Mutations in a minibinder against a GIY-YIG domain-containing protein

The surface that this 90-residue minibinder covered on its target, a GIY-YIG domain-containing protein, had two main parts. One was a largely basic patch where a helix and a loop met strands bearing aromatic side chains. The other was a helix displaying a methionine and a tryptophan among charges of both signs. All structures and binding outcomes described here were computed rather than measured.

Target sequence: MNYTYILRCRDGSLYTGWTNNLEKRLACHNEGKGAKYTRARRPVELAYYETFQTKEEAMRREWEIKRMTRAGKILLIEKQWKSGKK

Starting binder sequence: EDSEELLEIAADAYEEDYEDVYDEFFDPEKYPEVDALGEKMSTLKRGSSEDKKLMKQFGNMYINFLRRKIKEAVASGKGSAKAKAVAASQ

Computed backbone of the complex, before any changes:
């Protein structure tokens, strides 16, 4: 299973990534091994995710999300939350 | 073959964080061909044969990027035994 995800950082900023192991990747970010961006802004929490059968699909989606404005990313997060997905 | 393992090997070899290595692949200044491919895919109908072909090309570009990063690190005297094994493979 492949995941495209958005993290909410301590300062409210958003970080988008891809992984085949969501729990492991989130732990890496909070341990300070994920990225310079998130290391400086720990703790981070999972705000949004999508699942895909292939890594290529997840990477494509990450590329799409990274090109969105902050407002666009917030809409994704809010829509997923309102649909009952946590 | 396992892109997560290759990413870990590359990040370790350069002493960089995982996502910083990964984010380089998406940097349009360093890899404009990756950004151009993403733009092209955005114009295609999802699931079409051309879309599937470009998706596979996208994944192959990523694997090649990771292997090149590892090979370059090993050539500069860096990298674990795993990195050296990857650099030596075909």
């Amino acid at each position: 299973m492949n995941y495209t995800y958005i993290l909410r950082c301590r300062d409210g900023s958003l970080y988008t990534g891809w992984t085949n192991n969501l729990e492991k990747r989130l732990a890496c970010h909070n341990e300070g091994k994920g990225a310079k961006y998130t290391r400086a802004r720990r703790p981070v929490e999972l705000a949004y995710y999508e699942t895909f059968q292939t890594k290529e699909e997840a990477m494509r989606r990450e590329w799409e999300i990274k090109r969105m404005t902050r407002a666009g990313k917030i809409l994704l997060i809010e829509k997923q939350w309102k649909s009952g997905k946590k | 073959e396992d892109s997560e393992e290759l990413l870990e090997i590359a990040a370790d070899a350069y002493e960089e964080d995982y996502e910083d290595v990964y984010d380089e692949f998406f940097d349009p200044e360093k890899y404009p061909e990756v950004d151009a491919l993403g733009e092209k895919m955005s114009t295609l109908k999802r699931g079409s044969s051309e879309d599937k072909k470009l998706m596979k090309q996208f994944g192959n570009m990523y694997i090649n990027f990771l292997r090149r990063k590892i090979k370059e690190a090993v050539a500069s005297g860096k990298g674990s035994a795993k990195a050296k094994a990857v650099a030596a493979s075909q």

Each round mutated the current lead, initially the starting binder. Mutated positions always belong to the binder, and their contact partners to the target.

Round 1 changed aspartate 20 to methionine, glutamate 39 to aspartate and isoleucine 63 to valine. Asp20 had hydrogen-bonded to the backbone of target Lys36, Glu39 had met Trp63 and Arg67, and Ile63 had touched Lys55. For binding, the combination was predicted to be detrimental. No reliable pose emerged, so contacts could not explain the result.

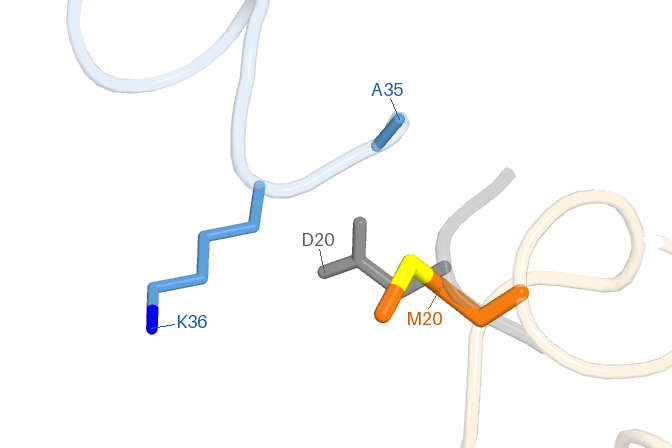
Aspartate 20 to methionine beside target Ala35 and Lys36, with the old side chain gray, the new one orange and target residues blue. Throughout, dashed lines are the polar contacts of just the one model drawn; the text counts only contacts that most of the models share.

Round 2 changed aspartate 17 to glutamate, glutamate 19 to aspartate and glycine 38 to leucine. Asp17 had paired with target Arg39, Glu19 had paired with Arg25 while lying near Glu62, and Gly38 had grazed Trp63. The variant was judged a probably better binder in the model and became the current lead. Glu17 added a salt bridge to Lys36, Asp19 hydrogen-bonded to His29 and cleared Glu62, and Leu38 lay against Trp63. Reduced repulsion and added nonpolar contact may both have helped.

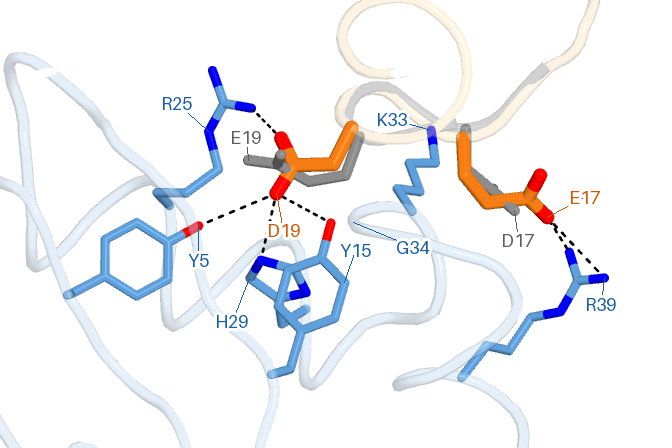
Glutamate 19 to aspartate and aspartate 17 to glutamate, with target Tyr5, Tyr15, Arg25, His29 and Arg39.

Round 3 changed arginine 46 to glutamate and isoleucine 63 to tryptophan. Arg46, in a loop, had rested on target Arg60 and paired with Glu64, while Ile63 had touched Lys55. Predicted affinity came out behind the current lead. The tryptophan still met Lys55, but Glu46 scarcely reached Arg60, suggesting that a salt bridge had been surrendered for little return.

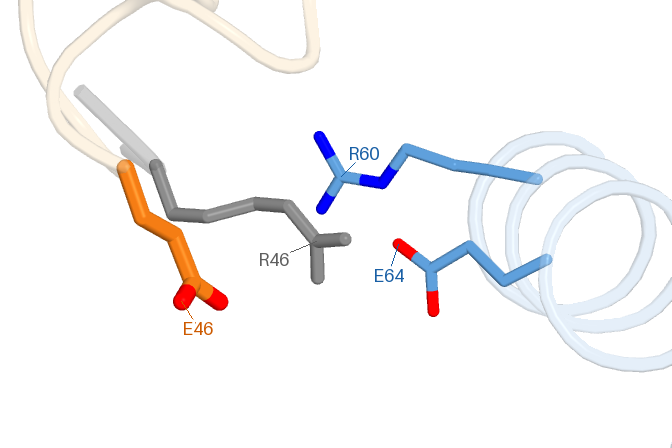
Arginine 46 to glutamate, with target Arg60 and Glu64.

Round 4 changed glutamate 39 to lysine and glycine 59 to glutamate. Glu39, in the third helix, had paired with target Arg67, and Gly59 had brushed Glu56. The mutations rendered the binder less potent in the prediction. Lys39 now faced Arg67 and Glu59 pressed against Glu56, so repulsion between like charges was a plausible cause.

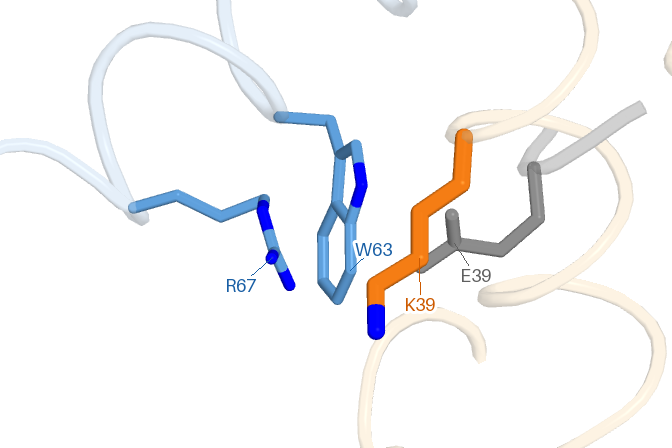
Glutamate 39 to lysine, with target Trp63 and Arg67.

Round 5 changed leucine 38 to methionine and tyrosine 62 to glutamine. Leu38 had covered target Trp63, and Tyr62 had lain against Trp18 and Met59. The computed effect on binding was severely detrimental. The variant could not be placed with confidence, leaving the loss of aromatic packing only a possible explanation.

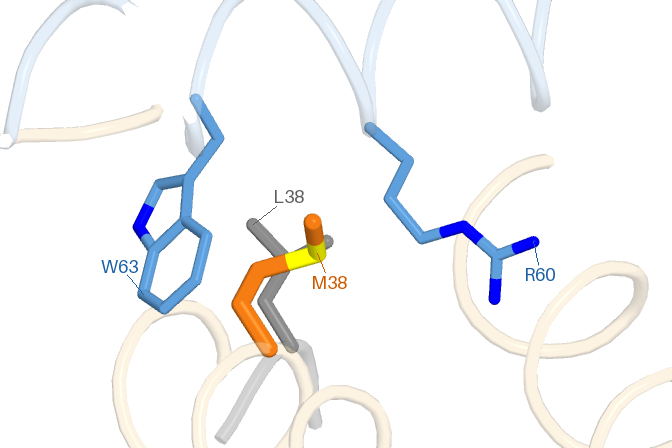
Leucine 38 to methionine, with target Arg60 and Trp63.

Round 6 changed aspartate 20 to glutamate and phenylalanine 58 to arginine. Asp20 had fitted against target Ala35 and Lys36, and Phe58, in the fourth helix, against Glu56 and Met59. The model marked this as probably a far worse binder. It gave no dependable pose, although a charge would plausibly be unwelcome beside the nonpolar Met59.

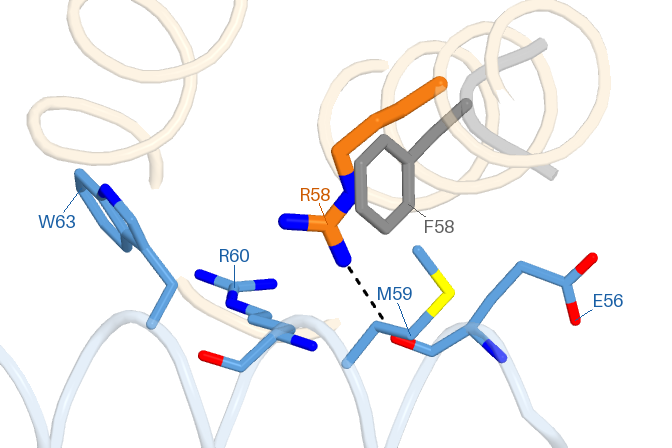
Phenylalanine 58 to arginine, with target Glu56, Met59, Arg60 and Trp63.

Round 7 changed tyrosine 22 to lysine and phenylalanine 26 to methionine, both in the second helix. Tyr22 had contacted target Trp18, Met59 and Glu62, and Phe26 had touched Met59 and Trp63. Modelled affinity came out ahead, and the variant became the current lead. Lys22 lay along Trp18 and hydrogen-bonded to its backbone, despite nearby Arg25, while Met26 kept the Trp63 contact. The binder's first helix lost salt bridges to Lys24 and Arg25 but gained interactions with Trp18 and Lys55, so the benefit may have been partly indirect.

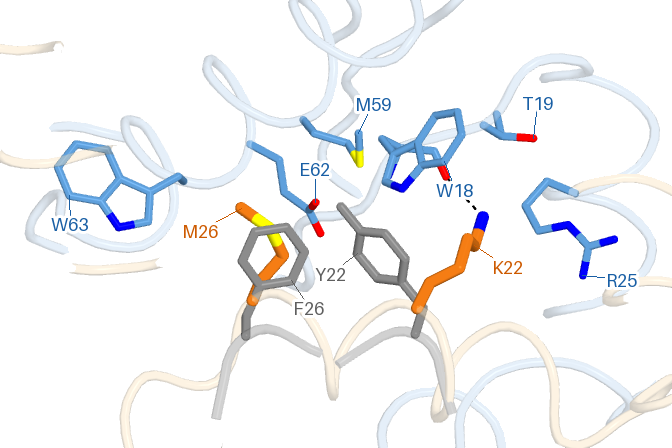
Tyrosine 22 to lysine and phenylalanine 26 to methionine, with target Trp18, Arg25, Met59, Glu62 and Trp63.

Round 8 changed leucine 7 to glutamine and leucine 38 to tyrosine. Leu7 had touched target Trp18, and Leu38 had sat against Arg60 and Trp63. The pair was predicted to make the binder much less potent. Both replacements kept those partners, but binder Met26 lost Trp63. The tyrosine may have crowded that site, or glutamine may have suited Trp18 poorly.

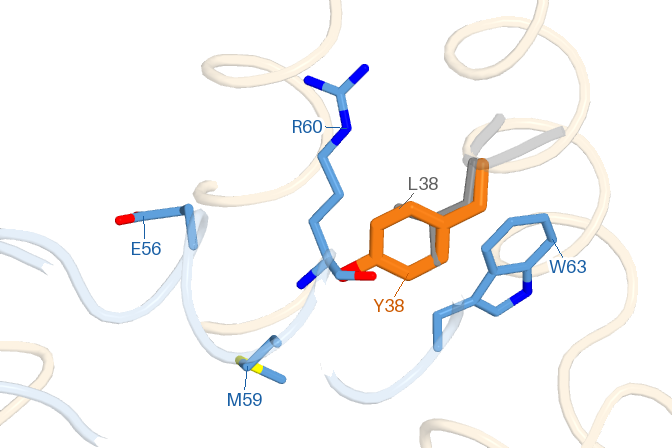
Leucine 38 to tyrosine, with target Glu56, Met59, Arg60 and Trp63.

Round 9 changed aspartate 19 to glutamate, methionine 26 to phenylalanine and aspartate 51 to tyrosine. The aspartates had paired with target Arg25 and Arg60 respectively, and Met26 had touched Trp63. As far as predicted binding went, the set was neutral, and it was not retained. Glu19 kept its salt bridge, Phe26 reached Met59 and Glu62 as well as Trp63, and Tyr51 hydrogen-bonded to Arg60. Broader packing perhaps offset the lost ion pair.

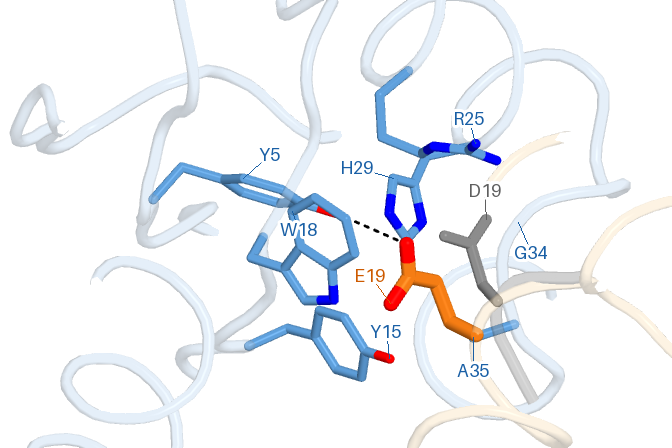
Aspartate 19 to glutamate, with target Tyr15, Arg25, His29, Gly34 and Ala35.

Round 10 changed lysine 22 to serine and methionine 26 to lysine. The old side chains had rested on target Trp18 and Trp63 respectively. The calculation indicated a probably worse binder. Ser22 hardly reached Trp18, and Lys26 left Trp63 to pair with Glu62. The new salt bridge apparently did not repay the lost tryptophan contacts.

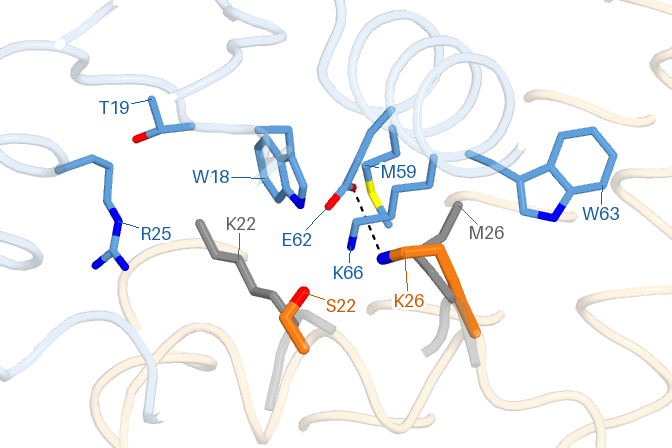
Methionine 26 to lysine and lysine 22 to serine, with target Trp18, Glu62 and Trp63.

Round 11 changed aspartate 19 to histidine, glutamate 39 to glycine and phenylalanine 58 to aspartate. Asp19 had paired with target Arg25 and Glu39 with Arg67, while Phe58 had covered Glu56 and Met59. Computed affinity fell far behind the current lead. The binder shifted, both salt bridges vanished, and Asp58 touched only Glu56. Any of these losses could have contributed.

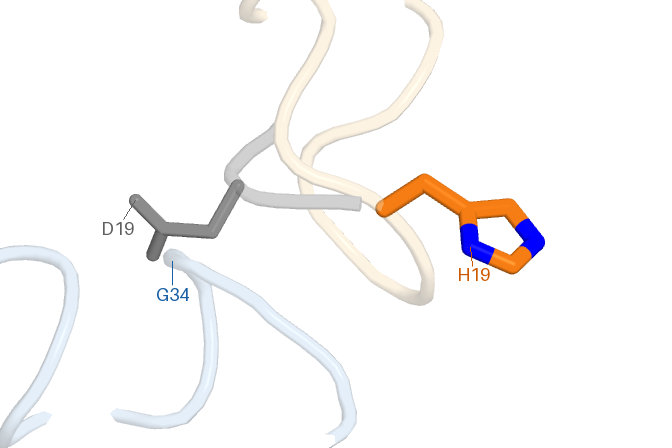
Aspartate 19 to histidine near target Gly34, with the old binder laid onto the new pose.

Round 12 changed arginine 46 to glutamine and aspartate 51 to glutamate. Arg46 had paired with target Glu64, and Asp51 with Arg60. The mutations left the binder neither more nor less potent in the model, and the current lead stood. Glu51 preserved its salt bridge, whereas Gln46 made no lasting contact. Relief of repulsion from Arg60 may have balanced the loss of Glu64.

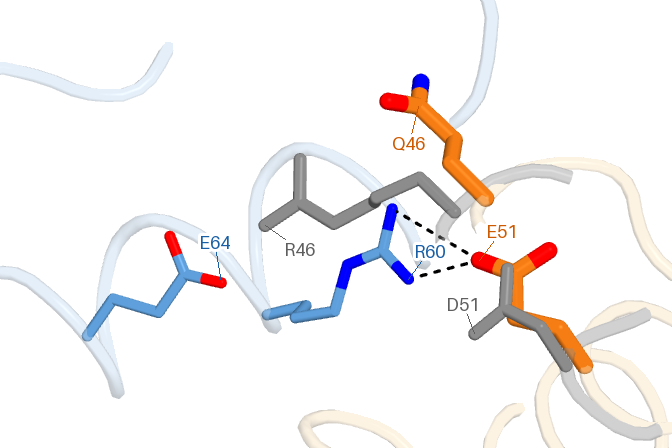
Arginine 46 to glutamine and aspartate 51 to glutamate, with target Arg60 and Glu64.

Round 13 changed aspartate 20 to arginine, arginine 46 to valine and aspartate 51 to tryptophan. These positions had engaged target Lys36, Glu64 and Arg60 respectively. The expected effect on binding was strongly detrimental. Arg20 and Val46 found no steady partners, and Trp51 merely grazed Glu57. Removing acids from beside basic target residues was probably costly.

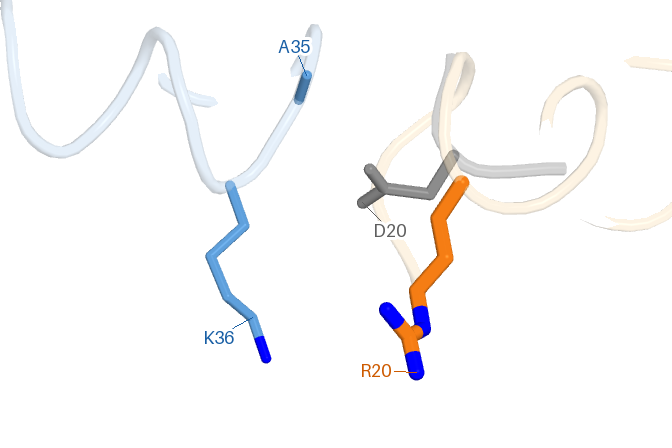
Aspartate 20 to arginine, with target Ala35 and Lys36.

Round 14 changed glutamate 4 to tyrosine, aspartate 35 to methionine and methionine 55 to lysine. Glu4 had paired with target Lys55, Asp35 had hydrogen-bonded to Trp63, and Met55 had spanned Glu56, Glu57 and Arg60. By prediction, this was probably a poorer binder. Tyr4 met Asn2, Trp18 and Asn20, Met35 touched Trp63 without the hydrogen bond, and the new lysine paired with Glu57 but left Arg60. The new interactions seemed worth less than the old.

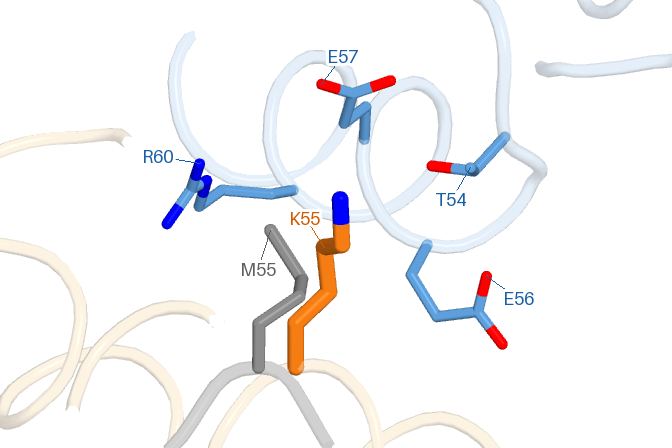
Methionine 55 to lysine, with target Thr54, Glu56, Glu57 and Arg60.

Round 15 changed phenylalanine 25 to arginine and arginine 46 to lysine. Phe25 had only brushed target Met59, and Arg46 had paired with Glu64. Predicted affinity trailed the current lead by a wide margin. No trustworthy pose was available to explain why, though Phe25 may have supported the binder's own fold.

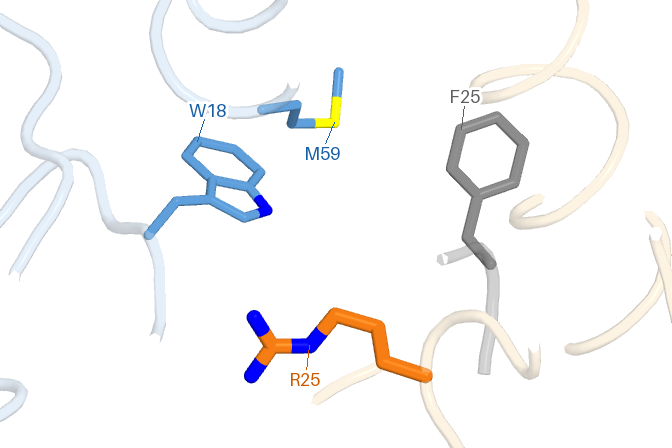
Phenylalanine 25 to arginine near target Trp18 and Met59, with the variant laid onto the earlier design's pose.

Round 16 changed aspartate 19 to glycine and aspartate 20 to arginine. Near the start of the second helix, Asp19 had paired with target Arg25 and Asp20 had held the Lys36 backbone. The mutations made the modelled binder far less potent. In a shifted pose, Gly19 offered only a backbone hydrogen bond to Gly34, and Arg20 approached the positive Lys36. This basic patch appeared to need acidic partners.

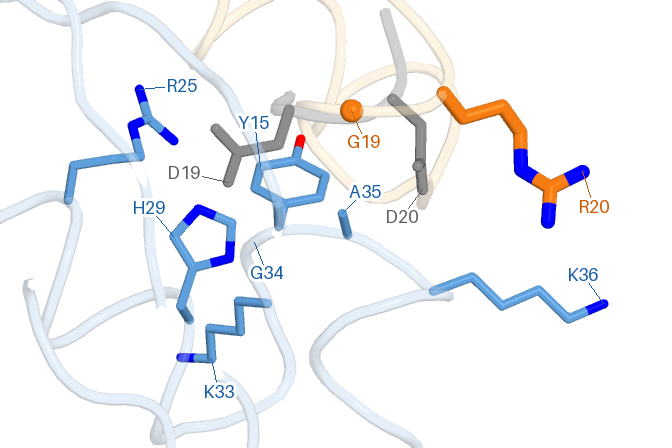
Aspartate 19 to glycine and aspartate 20 to arginine, with target Arg25, Gly34, Ala35 and Lys36.

Round 17 changed glutamate 4 to leucine, aspartate 35 to glycine and phenylalanine 58 to lysine. Glu4 had paired with target Lys55, Asp35 had bonded to Trp63, and Phe58 had met Glu56 and Met59. For binding, the set was computed to be highly detrimental. Its pose was too uncertain to interpret, but charge at position 58 had again accompanied a large decline.

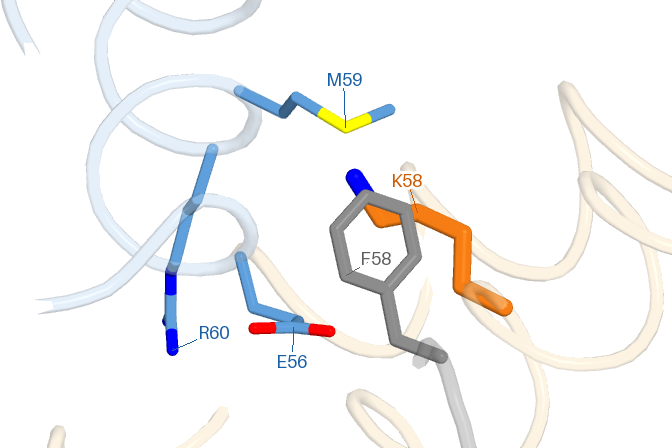
Phenylalanine 58 to lysine, with target Glu56, Met59 and Arg60.

Round 18 changed glutamate 16 to aspartate, aspartate 23 to phenylalanine and aspartate 35 to valine. Glu16 had contacted target Lys33 and Arg39, Asp23 had bonded to Tyr15 and Lys66, and Asp35 to Trp63. The model pointed to a probably weaker binder. Asp16 kept its contacts, but Phe23 simply leaned on Lys66, Val35 scarcely met Trp63, and binder Glu39 lost its bridge to Arg67. The missing polar bonds were the likely cause.

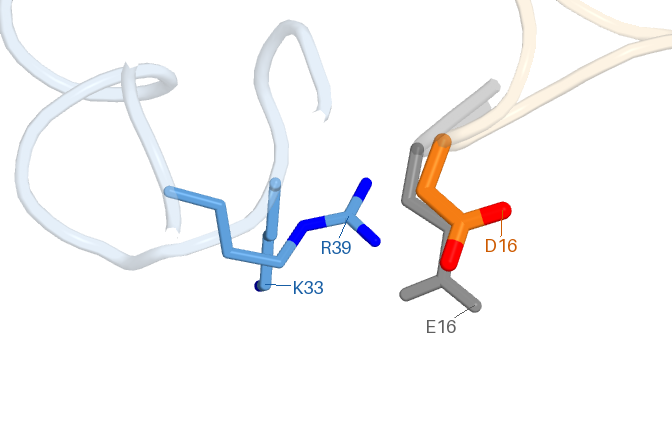
Glutamate 16 to aspartate, with target Lys33 and Arg39.

Round 19 changed tyrosine 18 to glutamate and phenylalanine 58 to leucine. Tyr18 had rested against target Arg25, and Phe58 against Glu56 and Met59. Predicted affinity came out far ahead, and the variant became the current lead. Glu18 formed a salt bridge with Arg25, while Leu58 kept both partners. Better charge matching with preserved nonpolar packing may explain the gain, although neither mutation was tested alone.

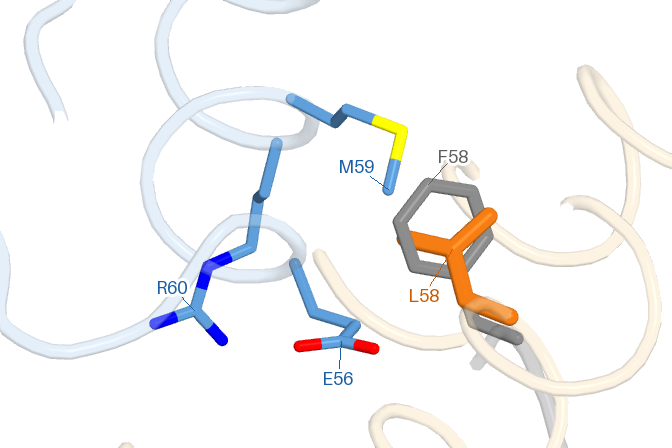
Phenylalanine 58 to leucine, with target Glu56, Met59 and Arg60.

That design was the best overall, with a confidently modelled interface and predicted binding far better than at the start. It carried Glu17, Glu18, Asp19, Lys22, Met26, Leu38 and Leu58 from rounds 2, 7 and 19.

Final binder sequence: EDSEELLEIAADAYEEEEDDVKDEFMDPEKYPEVDALLEKMSTLKRGSSEDKKLMKQLGNMYINFLRRKIKEAVASGKGSAKAKAVAASQ

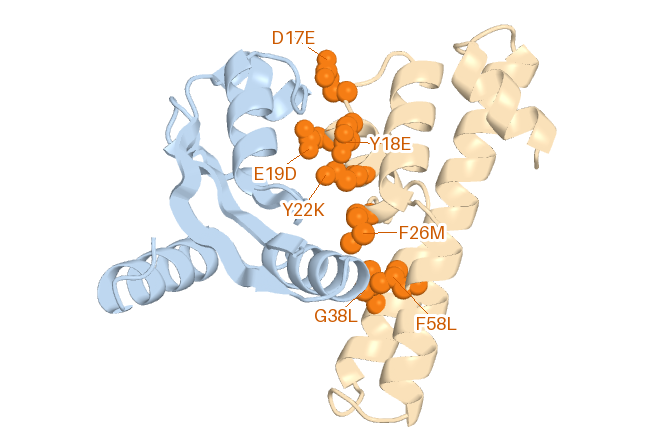
The whole final complex, with the target pale blue, the binder pale orange and side chains that differ from the start as orange spheres.

Because mutations came in groups, the preferences of single positions remained inferences. At the basic patch, the predictions favored acids at binder positions 17 to 20, facing target Arg25 and the stretch from Lys33 to Lys36, with binder Asp23 linking target Tyr15 and Lys66. They favored methionine or phenylalanine at 26 and leucine at 38 against target Trp63, a nonpolar side chain at 58 against Met59, and lysine at 22 and tyrosine at 62 against Trp18. Around these contacts, acids at 35, 39 and 51 suited target Trp63, Arg67 and Arg60 respectively, although positions 46 and 51 tolerated some change. The predictions disfavored designs that put charge at 58, placed basic residues at 20, 25, 26 or 39, removed the acid at 19, or gave up contact with either target tryptophan.